User: How can a nanobody grip a mostly helical surface where greasy side chains lie among charged ones? The target is a DUF5615 domain-containing protein.

Target sequence: MKFLLDANLSPETADFLRRLFFDAKSLIEMGLGGLDDEEVIRLARKEGRAVITFDLDFGEIFYFSDPRQRGGAIVLRLEDQRVENVNAVLEAFLDRWKSKKNLKTLGRKLIILEQDRFRIIS

Starting nanobody: QVQLVETGGGLVQAGGSLRLSCATSGFIFSINPMGWYRQAPGKERELVASIFTGGSSNYADSVKGRFTISRDNAKNTISLEMNSLKPDDTAVYYCNILGYGGKPSDNWGQGTQVTVSS

Here is the predicted structure of the unmutated complex.
Amino acid sequence: MKFLLDANLSPETADFLRRLFFDAKSLIEMGLGGLDDEEVIRLARKEGRAVITFDLDFGEIFYFSDPRQRGGAIVLRLEDQRVENVNAVLEAFLDRWKSKKNLKTLGRKLIILEQDRFRIIS
Amino acid sequence: QVQLVETGGGLVQAGGSLRLSCATSGFIFSINPMGWYRQAPGKERELVASIFTGGSSNYADSVKGRFTISRDNAKNTISLEMNSLKPDDTAVYYCNILGYGGKPSDNWGQGTQVTVSS
């Protein structure tokens, strides 16, 4: 499973996901924090990466912009946006998703991820 | 405060098997993802397996299909079952907390030596 972390997430979250053996890249680590939404969408699609972002509008644009080639998005809706909390919420979600053997389909879902729950917009 | 005690290492022929164990204390085990690391002579310590708090497991490509990580929340232990061992698996093996803040705990155990002869 491959991820692209939007510029509003810390590069330390990409490091954490890599320790869980996910292929994760951060726009900040890549020096690409200034890309516009269209450029980010093209990069994520080119590399086959699901996007992780705090920005609901961007996540929706990415998911809905090409219905035949839907890209997956995880939109974080958290009051506590400290890296430790973000990483804990992502770990708990990915653990549940992996244990259901649905990890492949994550790359084709829009997920609204909150502190203690998530919603799938398929 | 964090204590990690690795056991189960030894000398084994290539193709053999070993089971490592890690006894933990000084932290809340059940809410932390855990990992097994190894360090060969002259190399940096590398993560080879991790396990989610809910028990899902993850592996480096070099050990996938041969190693199995597991956890026992009742005993506060993690284990690493190693099969089809290769000389390249020779290393000191360590367990640790993965850490949500971007790095593992600073409290490493002594590790357990695994030596795979050809």

Model: It has to cover the target's nonpolar F16, L20, F21, F22 and L94 while giving polar neighbors such as R19, N87, E91, D95 and K98 partners to replace lost water. All structures and binding effects here are computed by a model, not measured. Numbering runs sequentially along each chain, and swaps are always in the binder.

User: What do F52->K and T53->S do in CDR2?

Model: They give a large predicted loss, so the start remains the working design. Binder F52 rests against target L20, F22, E91, L94 and D95, while T53 hydrogen-bonds to target E91. The variant has no reliable placement. Burying lysine's charge in that partly greasy patch may be costly, though neither swap is tested alone.

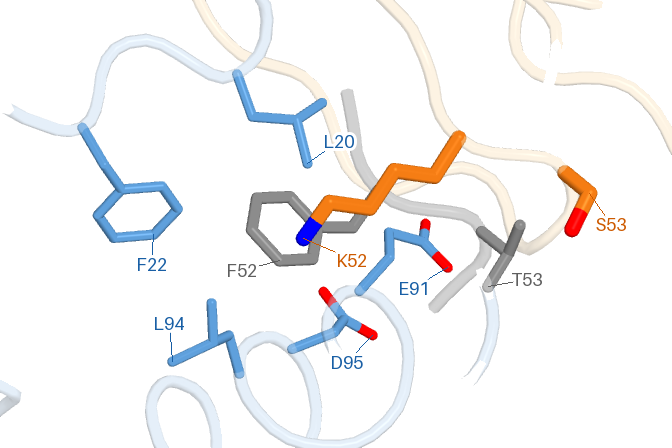
F52->K and T53->S near target L20, F22, E91, L94 and D95, with old side chains gray, new ones orange and target residues blue. Only one of the repeated predictions is pictured each time, with dashes for its possible hydrogen bonds; only those that persist from model to model count as bonds in the text.

User: What about F52->L, S57->D, N58->H and L98->F?

Model: This set is expected to hurt badly and is dropped. Binder N58 lies against target L20 and F21, and both it and the S57 backbone hydrogen-bond to target K98. Binder L98, in CDR3, only grazes the target. Leucine keeps position 52 nonpolar, yet no dependable complex emerges, and the cause is unresolved.

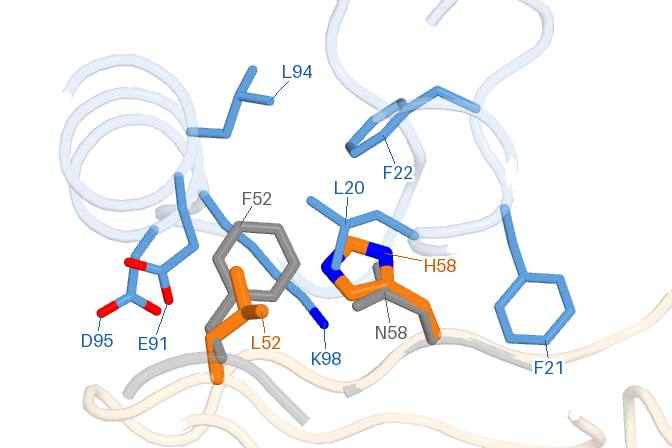
F52->L and N58->H near target L20, F21, F22 and K98.

User: And P33->A with S57->T?

Model: The variant is predicted to bind far more weakly, with no settled pose. Binder P33, in CDR1, touches target E91, and alanine would remove its rigid ring. S57 bonds through its backbone, which threonine retains, so contacts explain little here. The start stays.

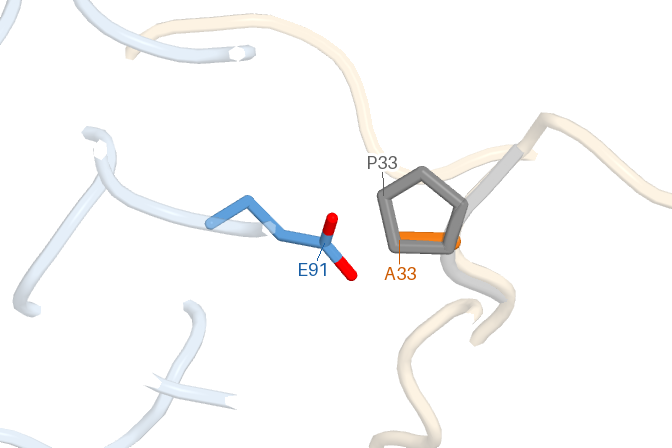
P33->A beside target E91, overlaid on the earlier pose.

User: How do F52->Y, N58->Q, Y59->F and Y100->F fare?

Model: They are expected to reduce affinity sharply and are discarded. Binder Y100, in CDR3, lies across target F16, E84, N87, A88 and E91, hydrogen-bonding to N87 and E91, whereas Y59 just brushes target F21. Removing a hydroxyl at 100 or adding one at 52 might matter, but the variant's placement is too uncertain to tell.

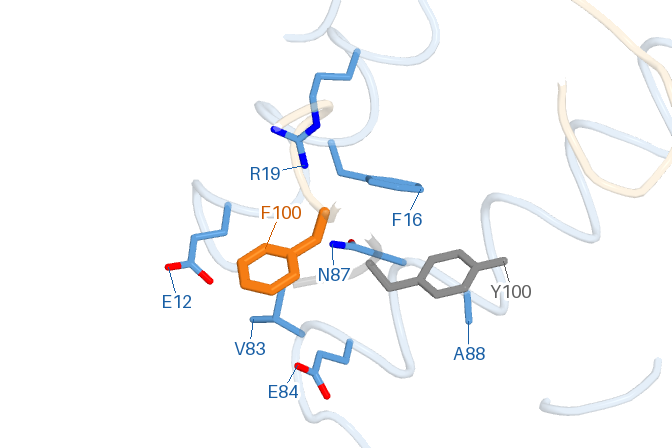
Y100->F near target F16, E84, N87 and A88, overlaid on the earlier pose.

User: Suppose the swaps are G54->K, S56->H, Y100->V and K103->E.

Model: A much weaker binder is expected, so nothing carries forward. The binder's G54 backbone and S56 both hydrogen-bond to target D95, and K103 skims target R19. No clear pose remains. Larger residues may crowd the CDR2 turn, while valine cannot cover tyrosine's footprint.

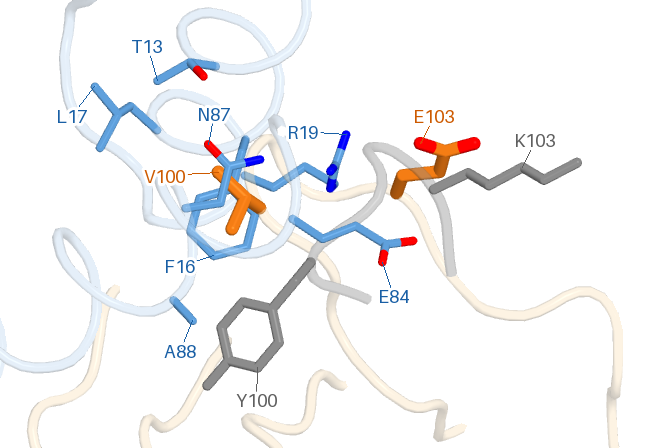
Y100->V and K103->E near target F16, R19, E84 and N87, overlaid on the earlier pose.

User: What of P33->N, S56->G, S57->E and Y100->Q?

Model: Another large predicted loss leaves the working design unchanged. Glycine removes the serine hydroxyl facing target D95, and glutamine removes the ring beside target F16. Either could contribute, though the variant yields no trustworthy contacts to check.

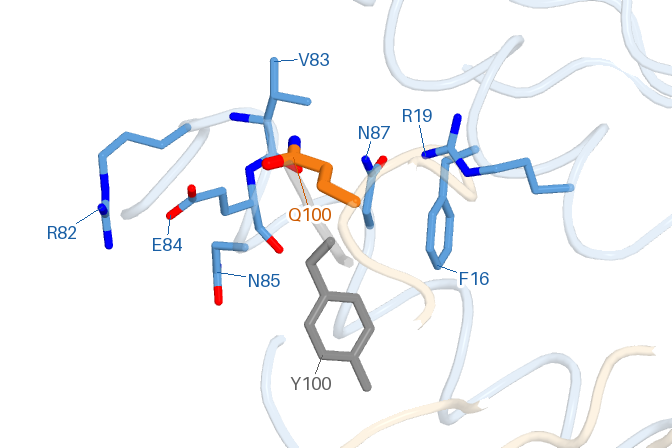
Y100->Q near target F16, R19, E84 and N87, overlaid on the earlier pose.

User: What happens with S50->P, F52->I, G55->K and N58->D?

Model: They are expected to hurt greatly and are set aside. Binder S50 hydrogen-bonds to the target's R19 backbone and touches F21, while G55 hardly reaches target D95. Proline cannot donate that bond, and aspartate would put charge beside target L20 and F21. Both are plausible reasons why no firm pose appears.

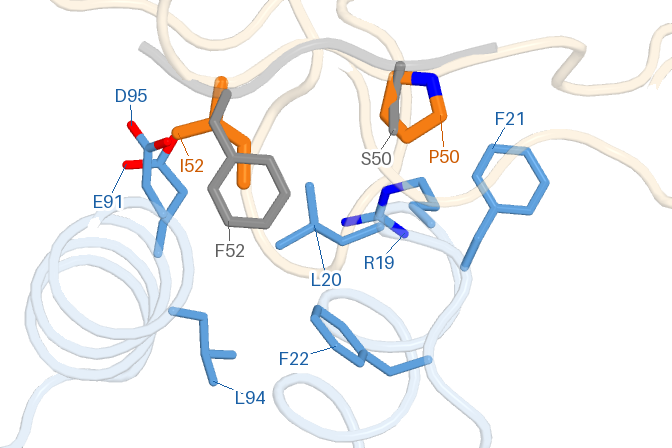
F52->I and S50->P near target R19, L20, F21 and F22, overlaid on the earlier pose.

User: And Y100->L with G102->D?

Model: This pair is predicted to bind much more weakly and is not kept. Binder G102 bonds to target R19 through its backbone. Aspartate might seem a natural partner for arginine, but the complex becomes uncertain, perhaps because the loop needs glycine's flexibility or tyrosine's contacts.

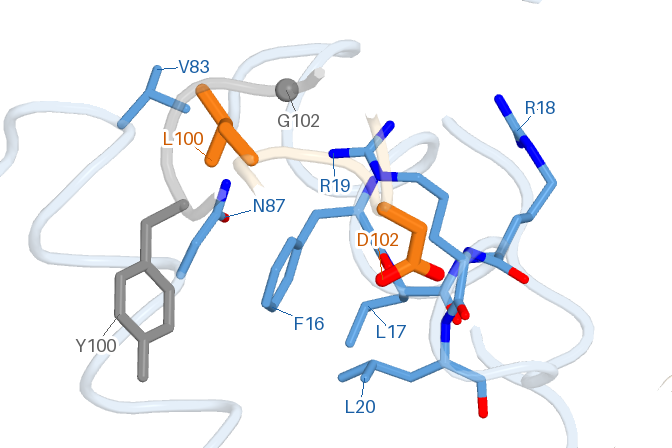
Y100->L and G102->D near target F16, R19 and N87, overlaid on the earlier pose.

User: How about N58->H and G101->Y?

Model: Affinity is expected to fall steeply, so the start holds. Binder G101 only grazes target E12 and E84. Tyrosine there could distort CDR3, or histidine could fit poorly between target F21 and K98. Without a credible pose, the two cannot be separated.

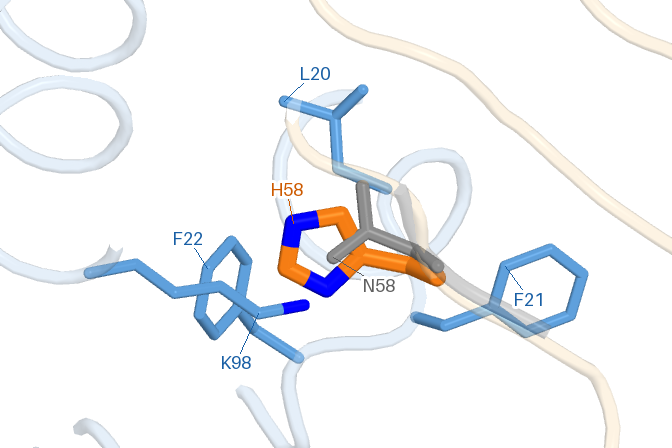
N58->H near target L20, F21, F22 and K98.

User: What do F52->M and K103->Q do?

Model: They give a predicted gain and become the working design. Binder M52 keeps phenylalanine's contacts with target L20, F22, E91 and D95, though not L94, and binder S56 gains a backbone hydrogen bond to D95. Q103, like the lysine, merely skims target R19. Flexible, unbranched methionine may let CDR2 settle better, although the credit is shared.

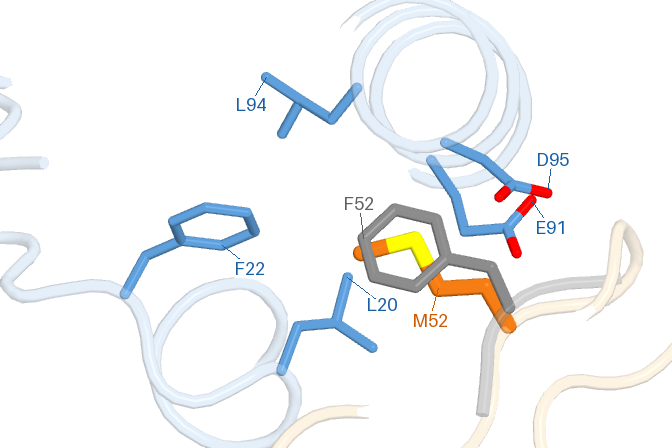
F52->M among target L20, F22, E91, L94 and D95.

User: From there, what about S50->D, G55->P, Y59->E and Y100->L?

Model: They are expected to hurt severely and are dropped, with no dependable pose. Aspartate at 50 would face a target R19 backbone carbonyl that probably wants a donor. Proline could strain the CDR2 turn, and leucine lacks tyrosine's ring and hydroxyl.

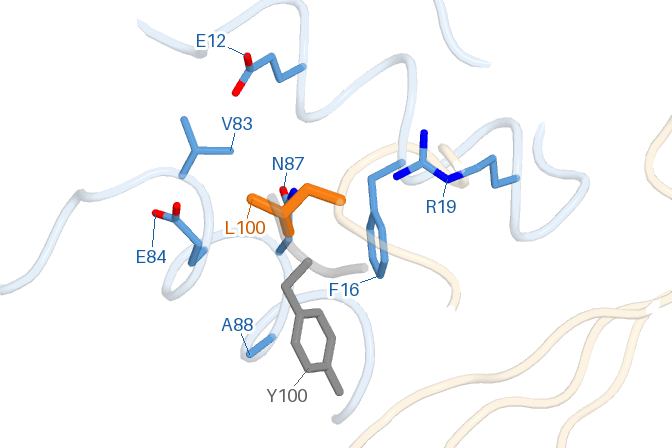
Y100->L near target F16, E84, N87 and A88, overlaid on the earlier pose.

User: And N58->L, G99->T, Q103->K and P104->Q?

Model: These are expected to enhance affinity, and all carry forward. Binder L58 gives up asparagine's hydrogen bond to target K98 and its L20 contact, lying instead against target F21, F22 and K98. Leucine plausibly suits those rings and lysine's hydrocarbon stem.

Binder Q104 hydrogen-bonds to target R19, where proline had no lasting contact. T99 keeps glycine's backbone bond to R19, and the restored K103 has no steady partner. Binder M52 now reaches target L94, while S57 loses its bond to target K98. No single swap can claim the gain.

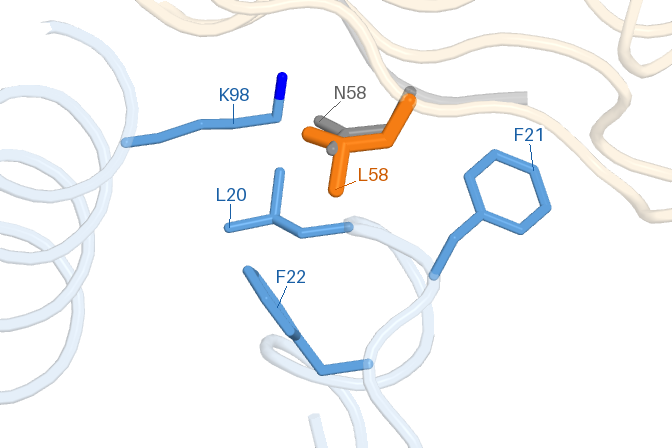
N58->L near target L20, F21, F22 and K98.

User: What follows from T53->I, T99->F, Y100->F and G102->A?

Model: A large predicted loss, so the working design stands. Isoleucine removes the binder hydroxyl that bonds to target E91, and Y100->F removes another near that acid. Leaving E91 short of partners may be costly, though no reliable pose confirms it.

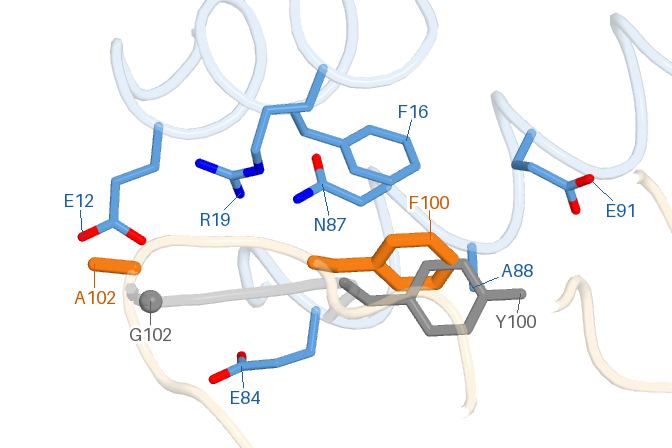
Y100->F and G102->A near target E12, F16, R19 and E91.

User: What about I31->T, T53->S, S57->N and S105->L?

Model: This variant is predicted to bind more tightly and becomes the working design. Binder S53 keeps both kinds of hydrogen bond to target E91, backbone and side chain, so threonine's methyl seems dispensable. That points to F52->K as the likelier problem in the first step. Binder positions 31 and 105 still lack steady contacts, and 57 still grazes target K98.

Elsewhere, binder P33 regains contact with target E91. Binder L98 meets target F16 and takes over the backbone bond to R19 from T99, while Y100 leaves target F16 and E84. The gain may reflect this resettling of CDR3, but the contacts do not show which swap drives it.

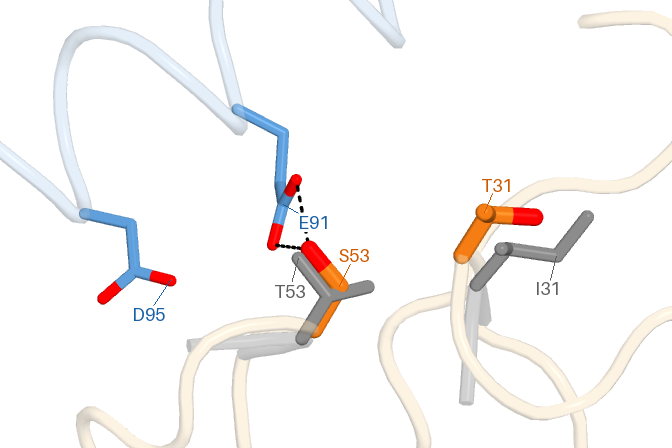
T53->S and I31->T, with target E91 and D95.

User: How do M52->R, L58->Y, L98->Q and T99->W fare?

Model: They are expected to make a far weaker binder and are rejected. All four sites touch nonpolar target residues: M52 at L20, F22 and L94, L58 at F21, and L98 and T99 at F16. T99 also bonds to target N87. Added charge, polarity or bulk could each explain the lack of a convincing pose.

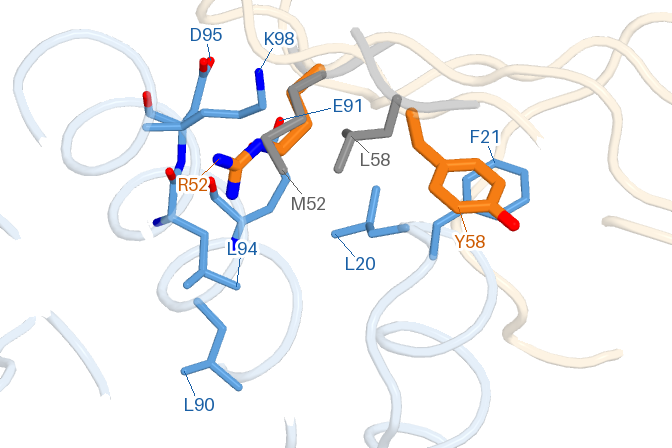
M52->R and L58->Y near target L20, F21, L94 and K98, overlaid on the earlier pose.

User: And S50->D, G54->K, Y59->R and G102->T?

Model: The predicted loss is large, and none is kept. Binder G54 and G102 make backbone bonds to target D95 and N87, respectively. Side chains might disturb those close approaches, and aspartate again replaces the S50 donor. The variant's placement stays uncertain.

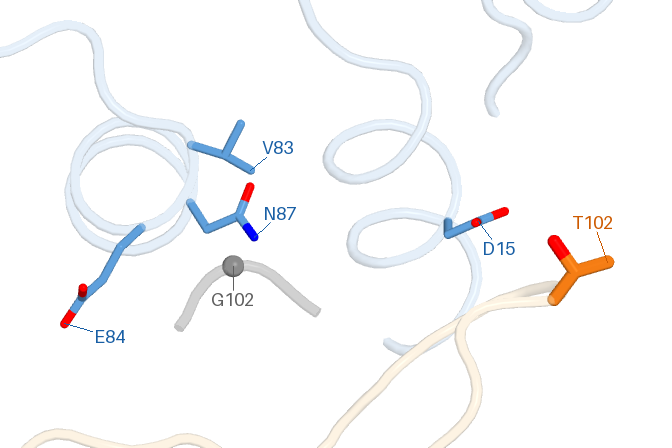
G102->T near target D15, V83, E84 and N87, overlaid on the earlier pose.

User: What do G54->Y, S56->G, Y59->F and G102->Y do?

Model: They are expected to reduce affinity greatly and are dropped. The nanobody adopts a different pose, with Y54 against target D15 and R19, and G56 grazing D15. Both positions lose their bonds to target D95, while binder F59 and Y102 have no steady contacts. The new ring contact apparently cannot repay those losses.

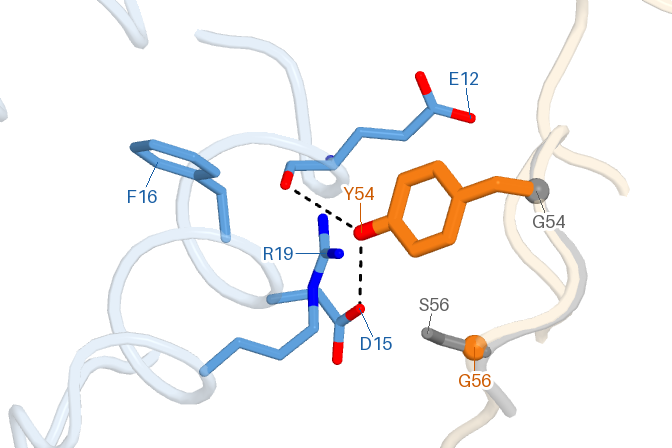
G54->Y and S56->G near target E12, D15, F16 and R19, with the old binder overlaid on the new pose.

User: Which design comes out best, and what does this target want?

Model: The best carries I31->T, F52->M, T53->S, S57->N, N58->L, G99->T, P104->Q and S105->L. It is predicted to bind far more tightly than the start, with a confidently modelled interface.

Its sequence: QVQLVETGGGLVQAGGSLRLSCATSGFIFSTNPMGWYRQAPGKERELVASIMSGGSNLYADSVKGRFTISRDNAKNTISLEMNSLKPDDTAVYYCNILTYGGKQLDNWGQGTQVTVSS

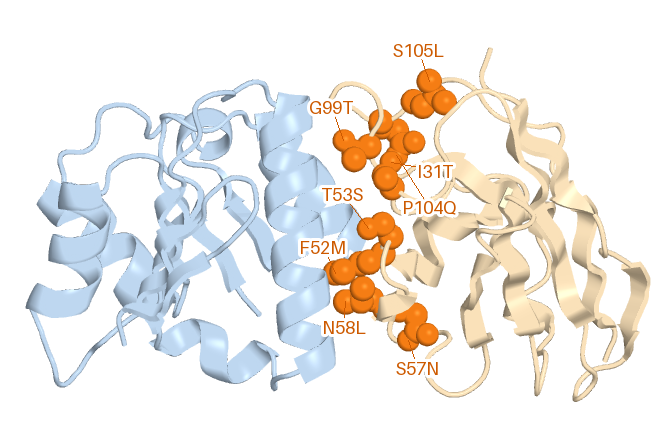
The whole final complex, with the target pale blue, the binder pale orange and side chains that differ from the start as orange spheres.

The predictions favor nonpolar cover for the target's greasy patches: binder M52 over L20, F22 and L94, binder L47, L58 and A60 around F21, and binder P33, L98 and T99 against F16. Shape seems to matter too, since leucine and isoleucine at 52 appear only in losing sets.

For the polar groups, they favor small, neutral hydrogen-bonding partners: binder S50 for the target's R19 backbone, S53 for E91, G54 and S56 for D95, and T99 and the G102 backbone for N87. Binder Q104 and the L98 backbone also engage target R19.

They disfavor charge at binder 50 or 52, rings at 58, and side chains on glycines 54 and 102. Every set replacing binder Y100 also loses, although it is not a main contact in the final interface. Because the swaps all come in groups, these preferences remain inferences.